Target, a bacterial 2Fe-2S ferredoxin-type domain: MPIVTLMPSGRFIEVPSGTLLFDAACRAGLPVASSCSAEAVCGKCVMKIQSGMEKLSAPTEHEKRLLLRDKREASERISCMVRLYGDCTVSTSYW

Starting binder, a nanobody: QVQLVESGGGSVQAGGSLRLSCAASGVTDRIHLEGWFRQAPGKQREFVAAIIIRNGNTYYADSVKGRFTITRDNAKNTMYLQMDSLKPEDTAVYYCNAKVLVSHEEQEDYWGQGTQVTVSS

Computed backbone of the complex, before any changes:
């Protein structure tokens, strides 16, 4: 089962493969910025992928457009649109 | 069930270097994450650096990035913090930490006793 590590807090959680990254962070007990009941409308649930990007679902064209629209960095993903299939480390400024 | 022992602290002039060590013993096979934290008098403990045991990936606080390097010798169960270009604001008690996976959603923290680092100008 993949382990998600949430920095800088150091929380981590072991979740089934294919779990939504947003859900993993919430189940680990950390806040995720959103208006997000979280249908990928706002693009506010952005996380920086510190490692394990290759273990995440590929961005859809919709996610790519939101990331480009909001001028997000290459290391950033919209967590409510991302499924994880292996170990990764993610961060936000407010964890 | 995990014991952590720090060493390597001391006094140094600004611009100097120190290397901290943290030896882990006991039931160490479920350690997922090891790291360094520091606490100056009257301040909250703050994150410094971490290393993920499975893959060796590292993460640093912005305030130390480029100056501090965390490494681990897995054969010795010993973690190191190389601190270069030290500044007076780095003065603190440094603690090593190990985070252990207990269950899918549950973790435990183990802490060393702390080692003093003093950087004078």
């Amino acid at each position: 089962m993949p382990i998600v590590t949430l920095m800088p807090s150091g929380r981590f959680i072991e979740v089934p493969s294919g779990t939504l990254l947003f859900d993993a962070a919430c189940r680990a007990g950390l806040p995720v910025a959103s208006s997000c009941s979280a249908e990928a409308v706002c693009g506010k649930c952005v996380m920086k992928i510190q490692s394990g990007m290759e273990k995440l679902s590929a961005p859809t064209e919709h996610e790519k457009r939101l990331l480009l629209r909001d001028k997000r960095e290459a290391s950033e993903r919209i967590s409510c649109m991302v499924r994880l299939y292996g170990d990764c480390t993610v961060s936000t400024s407010y964890w | 069930q995990v014991q952590l022992v720090e060493s390597g602290g001391g006094s140094v002039q600004a611009g100097g270097s120190l290397r901290l060590s943290c030896a882990a013993s006991g039931v160490t096979d479920r350690i997922h994450l090891e790291g360094w934290f520091r606490q100056a008098p009257g301040k909250q403990r703050e994150f410094v650096a971490a290393i993920i045991i499975r893959n060796g990936n590292t993460y640093y606080a912005d305030s130390v990035k480029g100056r501090f390097t965390i490494t681990r010798d897995n054969a010795k169960n010993t973690m190191y913090l190389q601190m270069d270009s030290l500044k007076p604001e780095d003065t603190a008690v440094y603690y090593c930490n190990a985070k252990v996976l207990v269950s899918h959603e549950e973790q435990e923290d183990y802490w060393g006793q702390g080692t003093q680092v003093t950087v004078s100008s």

The site lies mainly on the target's strands, around T5, M7, F12 and E14, and extends to R27 on a helix and D87 on a loop. The binder engages it with all three CDRs and framework F47. Numbering is sequential along each chain, with no antibody scheme. All structures and outcomes here are computed, and none is a lab measurement.

## Variant 1: N57H+K99V+Q107L

In simulations, N57H+K99V+Q107L is predicted to bind far less favorably than the parent sequence, the best design so far. No reliable pose emerges. In the parent, N57 hydrogen-bonds to target S51, K99 packs against target G10 and F12, and Q107 hydrogen-bonds to their backbone. Leucine's side chain cannot make such bonds, which may contribute.

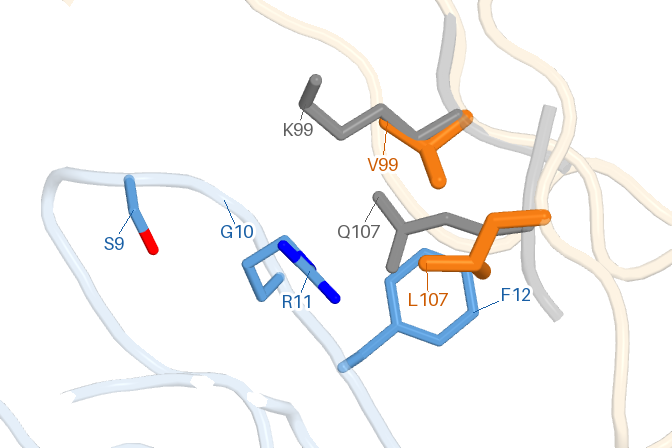
Q107L and K99V overlaid on the parent's pose near target S9 to F12, with old side chains gray, new ones orange and target residues blue. Dashes in these pictures mark polar contacts in a single prediction; the text counts only contacts that most of the models share.

## Variant 2: H32L

Against the parent sequence, H32L loses on predicted affinity. In CDR1, H32 rests against target I3 and F12 and hydrogen-bonds to target T5. Leucine's placement is uncertain, but losing both the ring and the polar atoms is a plausible cost.

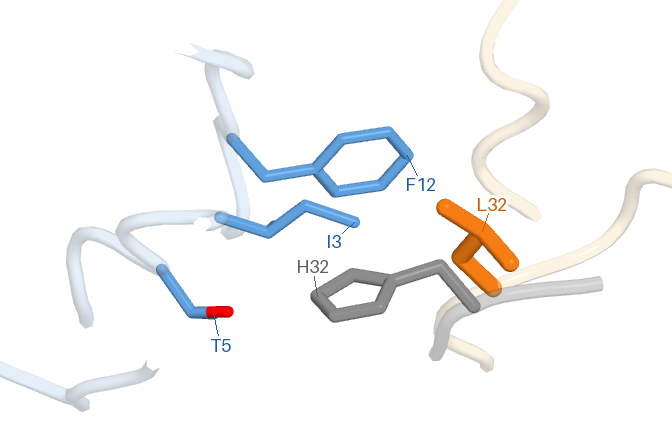
H32L beside target I3, T5 and F12.

## Variant 3: I52L+Y59Q+H104V

I52L+Y59Q+H104V is modelled as a looser binder than the parent sequence. Originally, I52 contacts target T5 and T89, Y59 covers target M7 and Q50, and H104 hydrogen-bonds to target E14. Two rings disappear together, and without a trustworthy pose the blame cannot be divided.

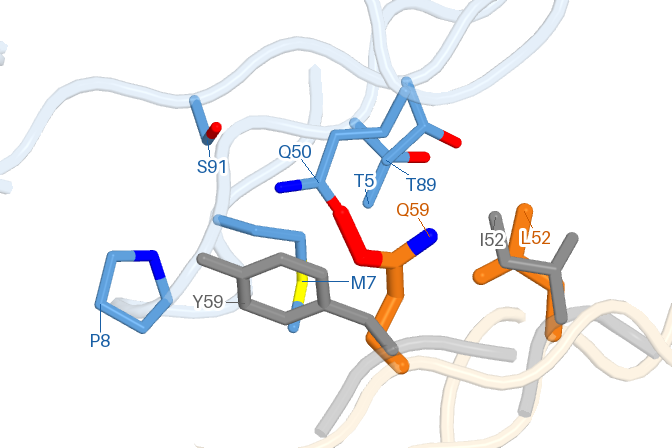
Y59Q and I52L near target T5, M7, Q50 and T89.

## Variant 4: H104F+Q107D

H104F+Q107D is predicted to be very detrimental to binding, and its pose is unresolved. Phenylalanine lacks histidine's hydrogen-bonding groups for target E14. Aspartate is short and cannot donate to the target backbone as Q107 does. Either could matter.

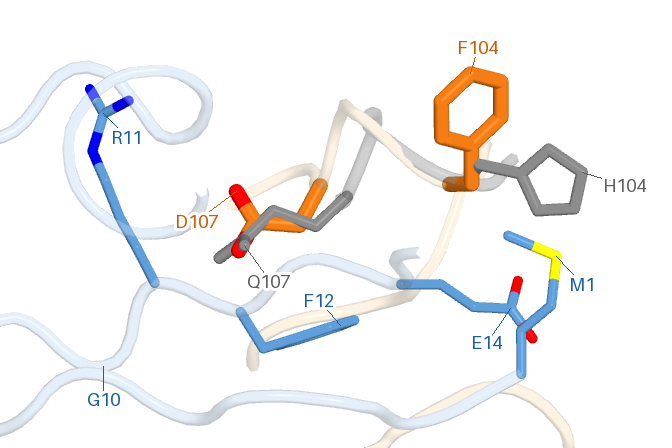
Q107D and H104F near target G10, R11, F12 and E14.

## Variant 5: L33H+L101H+Q107L

Here L33H+L101H+Q107L sharply lowers predicted binding and yields no dependable pose. The leucines that lie against target G10 and F12, respectively, give way to more polar histidines, and Q107 again loses its amide. That shared replacement is suspect, though never isolated.

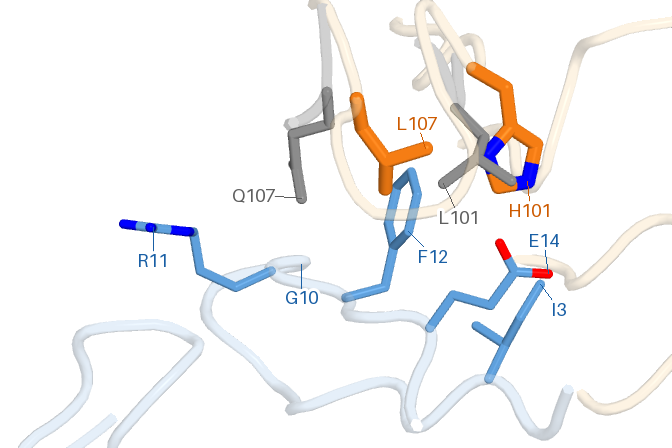
Q107L and L101H overlaid on the parent's pose near target G10, R11, F12 and E14.

## Variant 6: A50F+R54F+V100F

In simulations, A50F+R54F+V100F is predicted to bind less favorably than the parent sequence. A50 and V100 only graze target M7 and F12, while R54 forms a salt bridge with target D87. Phenylalanine forfeits that charge pair, and the added bulk may not fit, although the pose is too uncertain to tell.

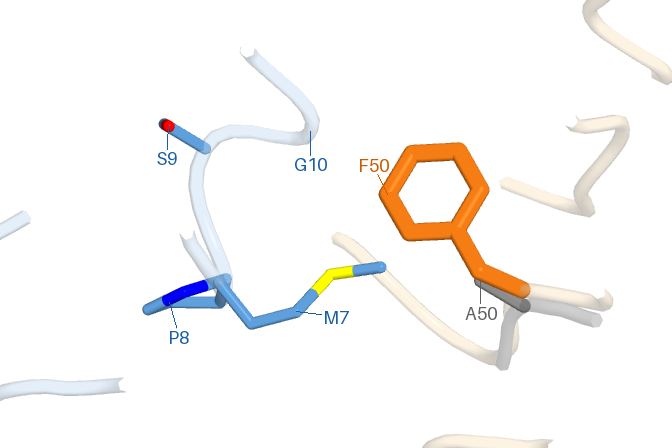
A50F beside target M7, P8, S9 and G10.

## Variant 7: H32Y+E106Y

H32Y+E106Y beats the parent sequence on predicted affinity, and both replacements carry forward. Y32 preserves histidine's contacts and also packs against target T5, while I52 loses touch with target T89 and R54 with target I3. Position 106 has no lasting target contact before or after. Y32 offers the visible explanation, but the pair is tested together.

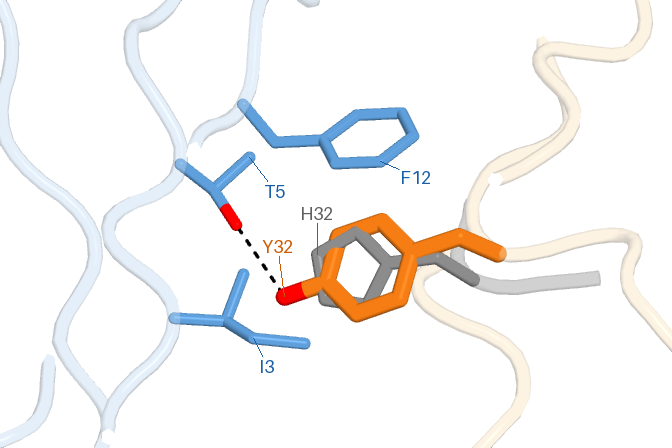
H32Y beside target I3, T5 and F12.

## Variant 8: L101K

L101K is modelled as a tighter binder than the parent sequence, and it is kept. Lysine's hydrocarbon stem maintains leucine's contact with target F12, and its charged tip adds a salt bridge to target E14. Q107 also gains contact with target R11. Serving both an aromatic and an acidic neighbor probably explains the gain.

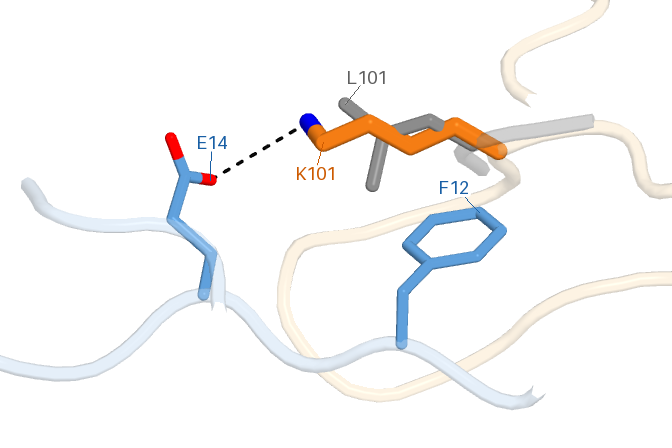
L101K beside target F12 and E14.

## Variant 9: Y32H+L33I

Y32H+L33I is likely about neutral for predicted binding, so the parent sequence stays. H32 gives up the packing against target T5 but retains the hydrogen bond. I33 meets target G10 as leucine does, and K99 picks up target R11. Either histidine is nearly as suitable as tyrosine, or the replacements offset each other.

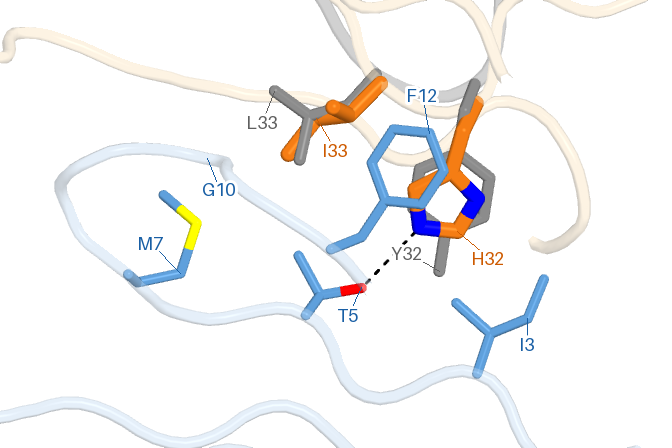
Y32H and L33I near target I3, T5, G10 and F12.

## Variant 10: L33I+H104S+D109S

Here L33I+H104S+D109S raises predicted binding, and all three replacements join the parent sequence. Position 33 shifts from target G10 to F12. S104 retains the backbone pairing with target E14 and trades histidine's packing for another hydrogen bond. Position 109 makes no stable target contact either way. R54 regains target I3, and K99 reaches target R11. A small hydroxyl seems to suit E14, but the credit belongs to the set.

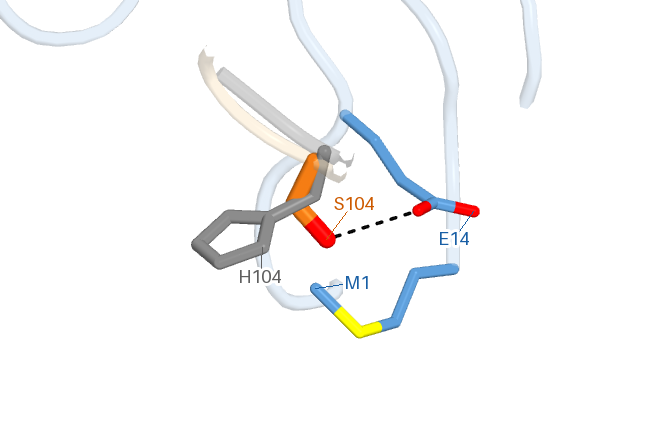
H104S beside target M1 and E14.

## Variant 11: Y32N

In simulations, Y32N is predicted to bind far less favorably than the parent sequence. Asparagine still touches target F12 but loses I3 and T5, including the hydrogen bond. K99 gains target F12, while K101's packing and an S104 hydrogen bond at target E14 disappear. Polarity alone seems insufficient, and a ring's reach may be needed to span this patch.

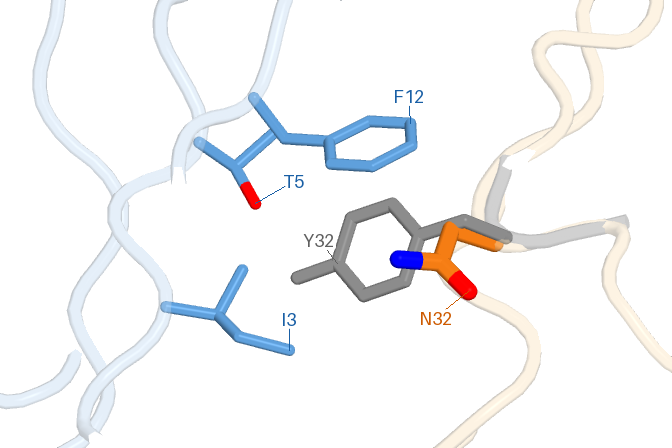
Y32N beside target I3, T5 and F12.

## Variant 12: I52G+Y59Q+Q107N

Against the parent sequence, I52G+Y59Q+Q107N loses heavily on predicted affinity, with no credible pose. All three side chains shrink. Glycine removes the one resting on target T5, glutamine replaces a tyrosine now hydrogen-bonded to target S51 and T89, and asparagine may fall short of the target F12 backbone.

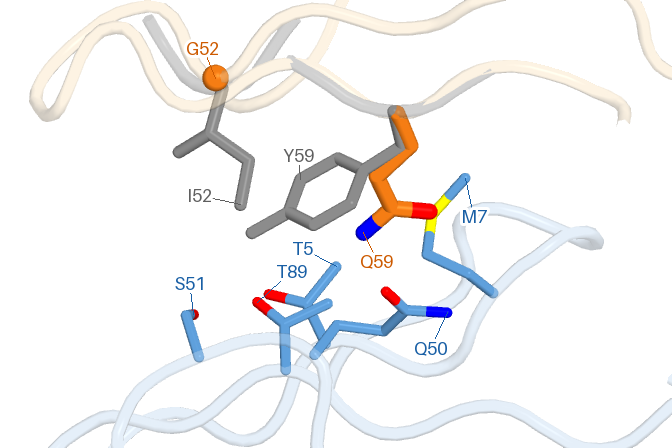
Y59Q and I52G overlaid on the parent's pose near target T5, Q50, S51 and T89.

## Variant 13: Y32F+K101A+E105D

Y32F+K101A+E105D is modelled as a much looser binder than the parent sequence. F32 packs like tyrosine but cannot hydrogen-bond to target T5. A101 keeps target F12 and loses E14. The shorter D105 still touches target I13 but drops the salt bridge to target R27. R54's contact with target I3 and an S104 hydrogen bond also go. Much of the packing survives, so the missing polar links probably matter collectively.

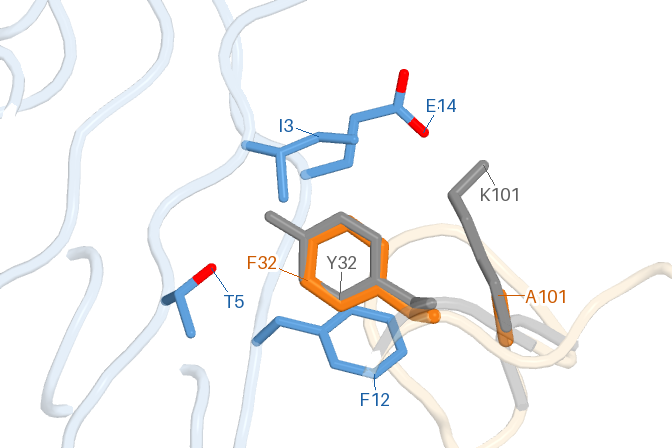
Y32F and K101A near target I3, T5, F12 and E14.

## Variant 14: V100P+S104D

V100P+S104D is expected to be strongly detrimental to binding. P100, like valine, only brushes target F12, but D104 loses serine's hold on target E14, backbone pairing included. K99 trades target R11 for the S9 backbone, and Y32 and K101 lose packing against target T5 and E14, respectively. Repulsion between D104 and target E14 is plausible, though proline could also distort CDR3.

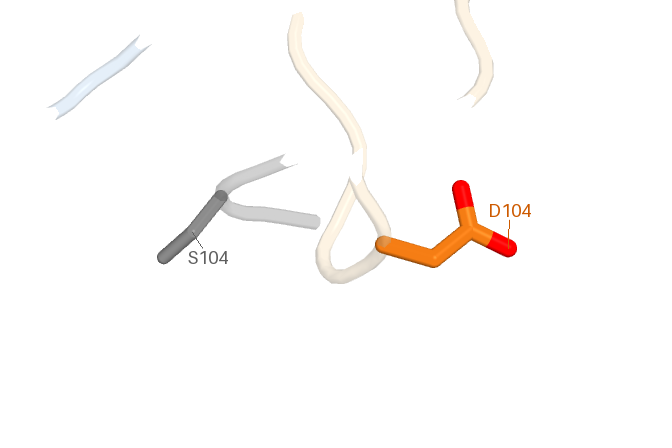
Close-up of S104D, with the parent overlaid on the new pose.

## Variant 15: N57L

Here N57L keeps predicted binding roughly steady and is not adopted. N57's initial hydrogen bond has already faded, and both side chains merely skim target S51, which probably explains the tolerance.

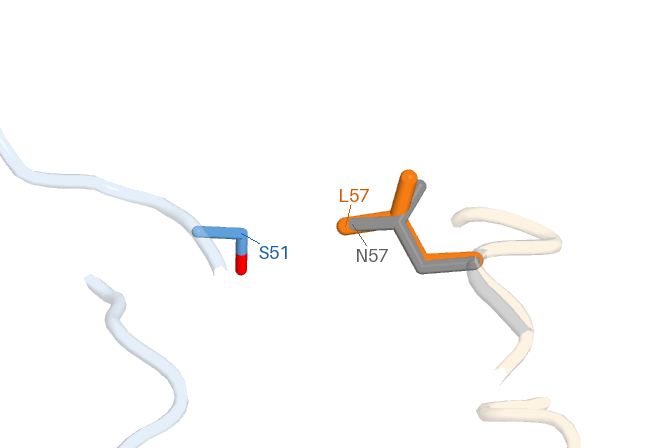
N57L beside target S51.

## Variant 16: Q107E

In simulations, Q107E is predicted to bind less favorably than the parent sequence. Glutamate retains the packing against target R11 and F12 and the modelled bond to the F12 backbone, and even adds a salt bridge to R11. However, K99 loses its contact with that arginine. The contacts do not clearly explain the loss, though partly burying a charge may cost more than the bridge returns.

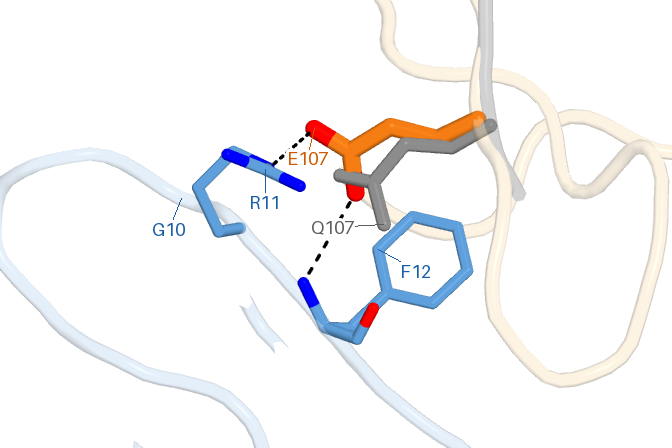
Q107E beside target G10, R11 and F12.

## Variant 17: V100L

Against the parent sequence, V100L roughly ties on predicted affinity, so valine stays. Both side chains make only glancing contact with target F12, so the extra carbon apparently finds nothing useful to do.

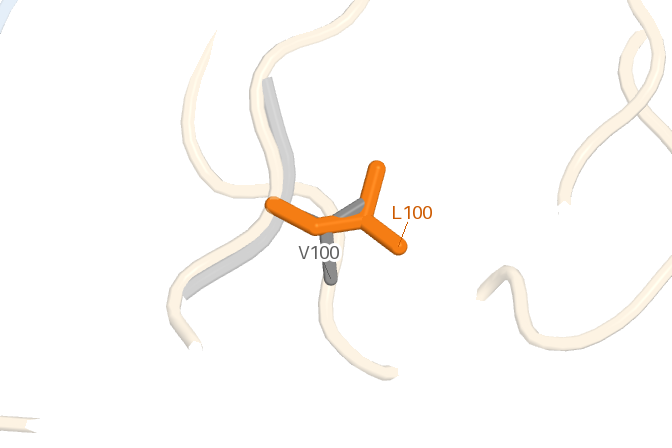
Close-up of V100L.

## Variant 18: Y32H+K101L+S104H

Y32H+K101L+S104H is modelled as a much looser binder than the parent sequence. These reversions remove position 32's packing against target T5 and position 101's salt bridge to target E14, and K99 loses target R11. H104 still hydrogen-bonds to target E14 and adds packing there and at M1, evidently without compensating. The result fits the isolated benefit of L101K, though the other reversions may contribute.

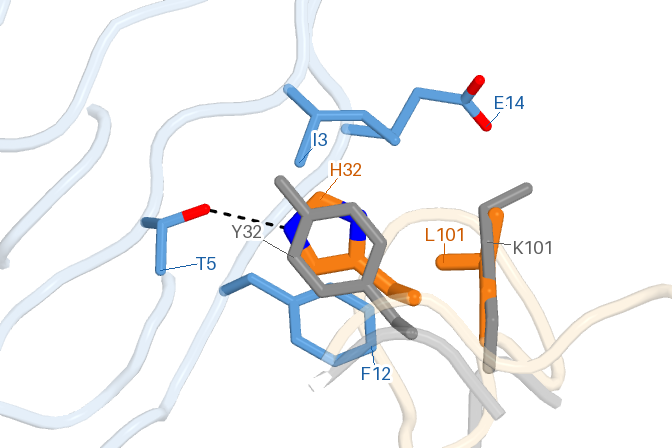
Y32H and K101L near target I3, T5, F12 and E14.

## The resulting design

The best design is variant 10, which carries H32Y+L33I+L101K+H104S+E106Y+D109S. It is predicted to bind far better than the starting nanobody, with moderate confidence in the modelled interface.

Final sequence: QVQLVESGGGSVQAGGSLRLSCAASGVTDRIYIEGWFRQAPGKQREFVAAIIIRNGNTYYADSVKGRFTITRDNAKNTMYLQMDSLKPEDTAVYYCNAKVKVSSEYQESYWGQGTQVTVSS

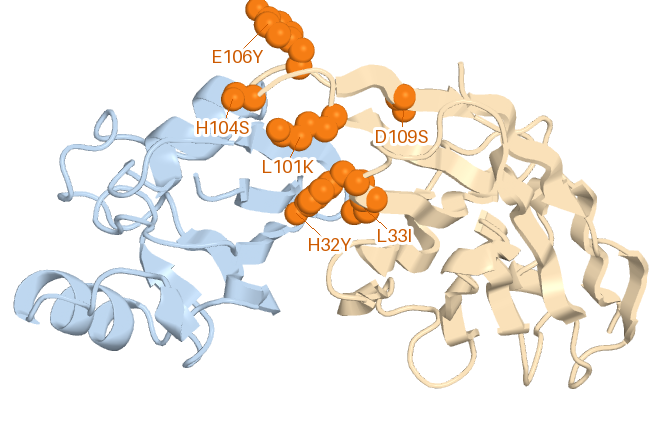
The whole final complex, with the target pale blue, the binder pale orange and side chains that differ from the start as orange spheres.

## What this target wants

The predictions favor packing around target F12, secured by polar links on either side. Binder position 32 does best with a ring that spans target I3 and F12 and hydrogen-bonds to T5, meaning tyrosine or possibly histidine. K101 has the clearest individual support, touching target F12 while pairing with E14. Position 104 appears to suit a small, neutral hydrogen-bonding residue that preserves the backbone pairing with target E14, and position 107 favors glutamine against the target F12 backbone.

With less direct evidence, the models favor keeping I33 against target F12, I52 against target T5, Y59 beside target S51 and T89, and the salt bridges from R54 to target D87 and E105 to target R27. Positions 57 and 100 tolerate leucine without predicted gain.

The predictions argue against leucine or asparagine at 32, glutamate at 107, and shortening several contact side chains at once. Aspartate at 104 and proline at 100 are also suspect, although they are only tested together.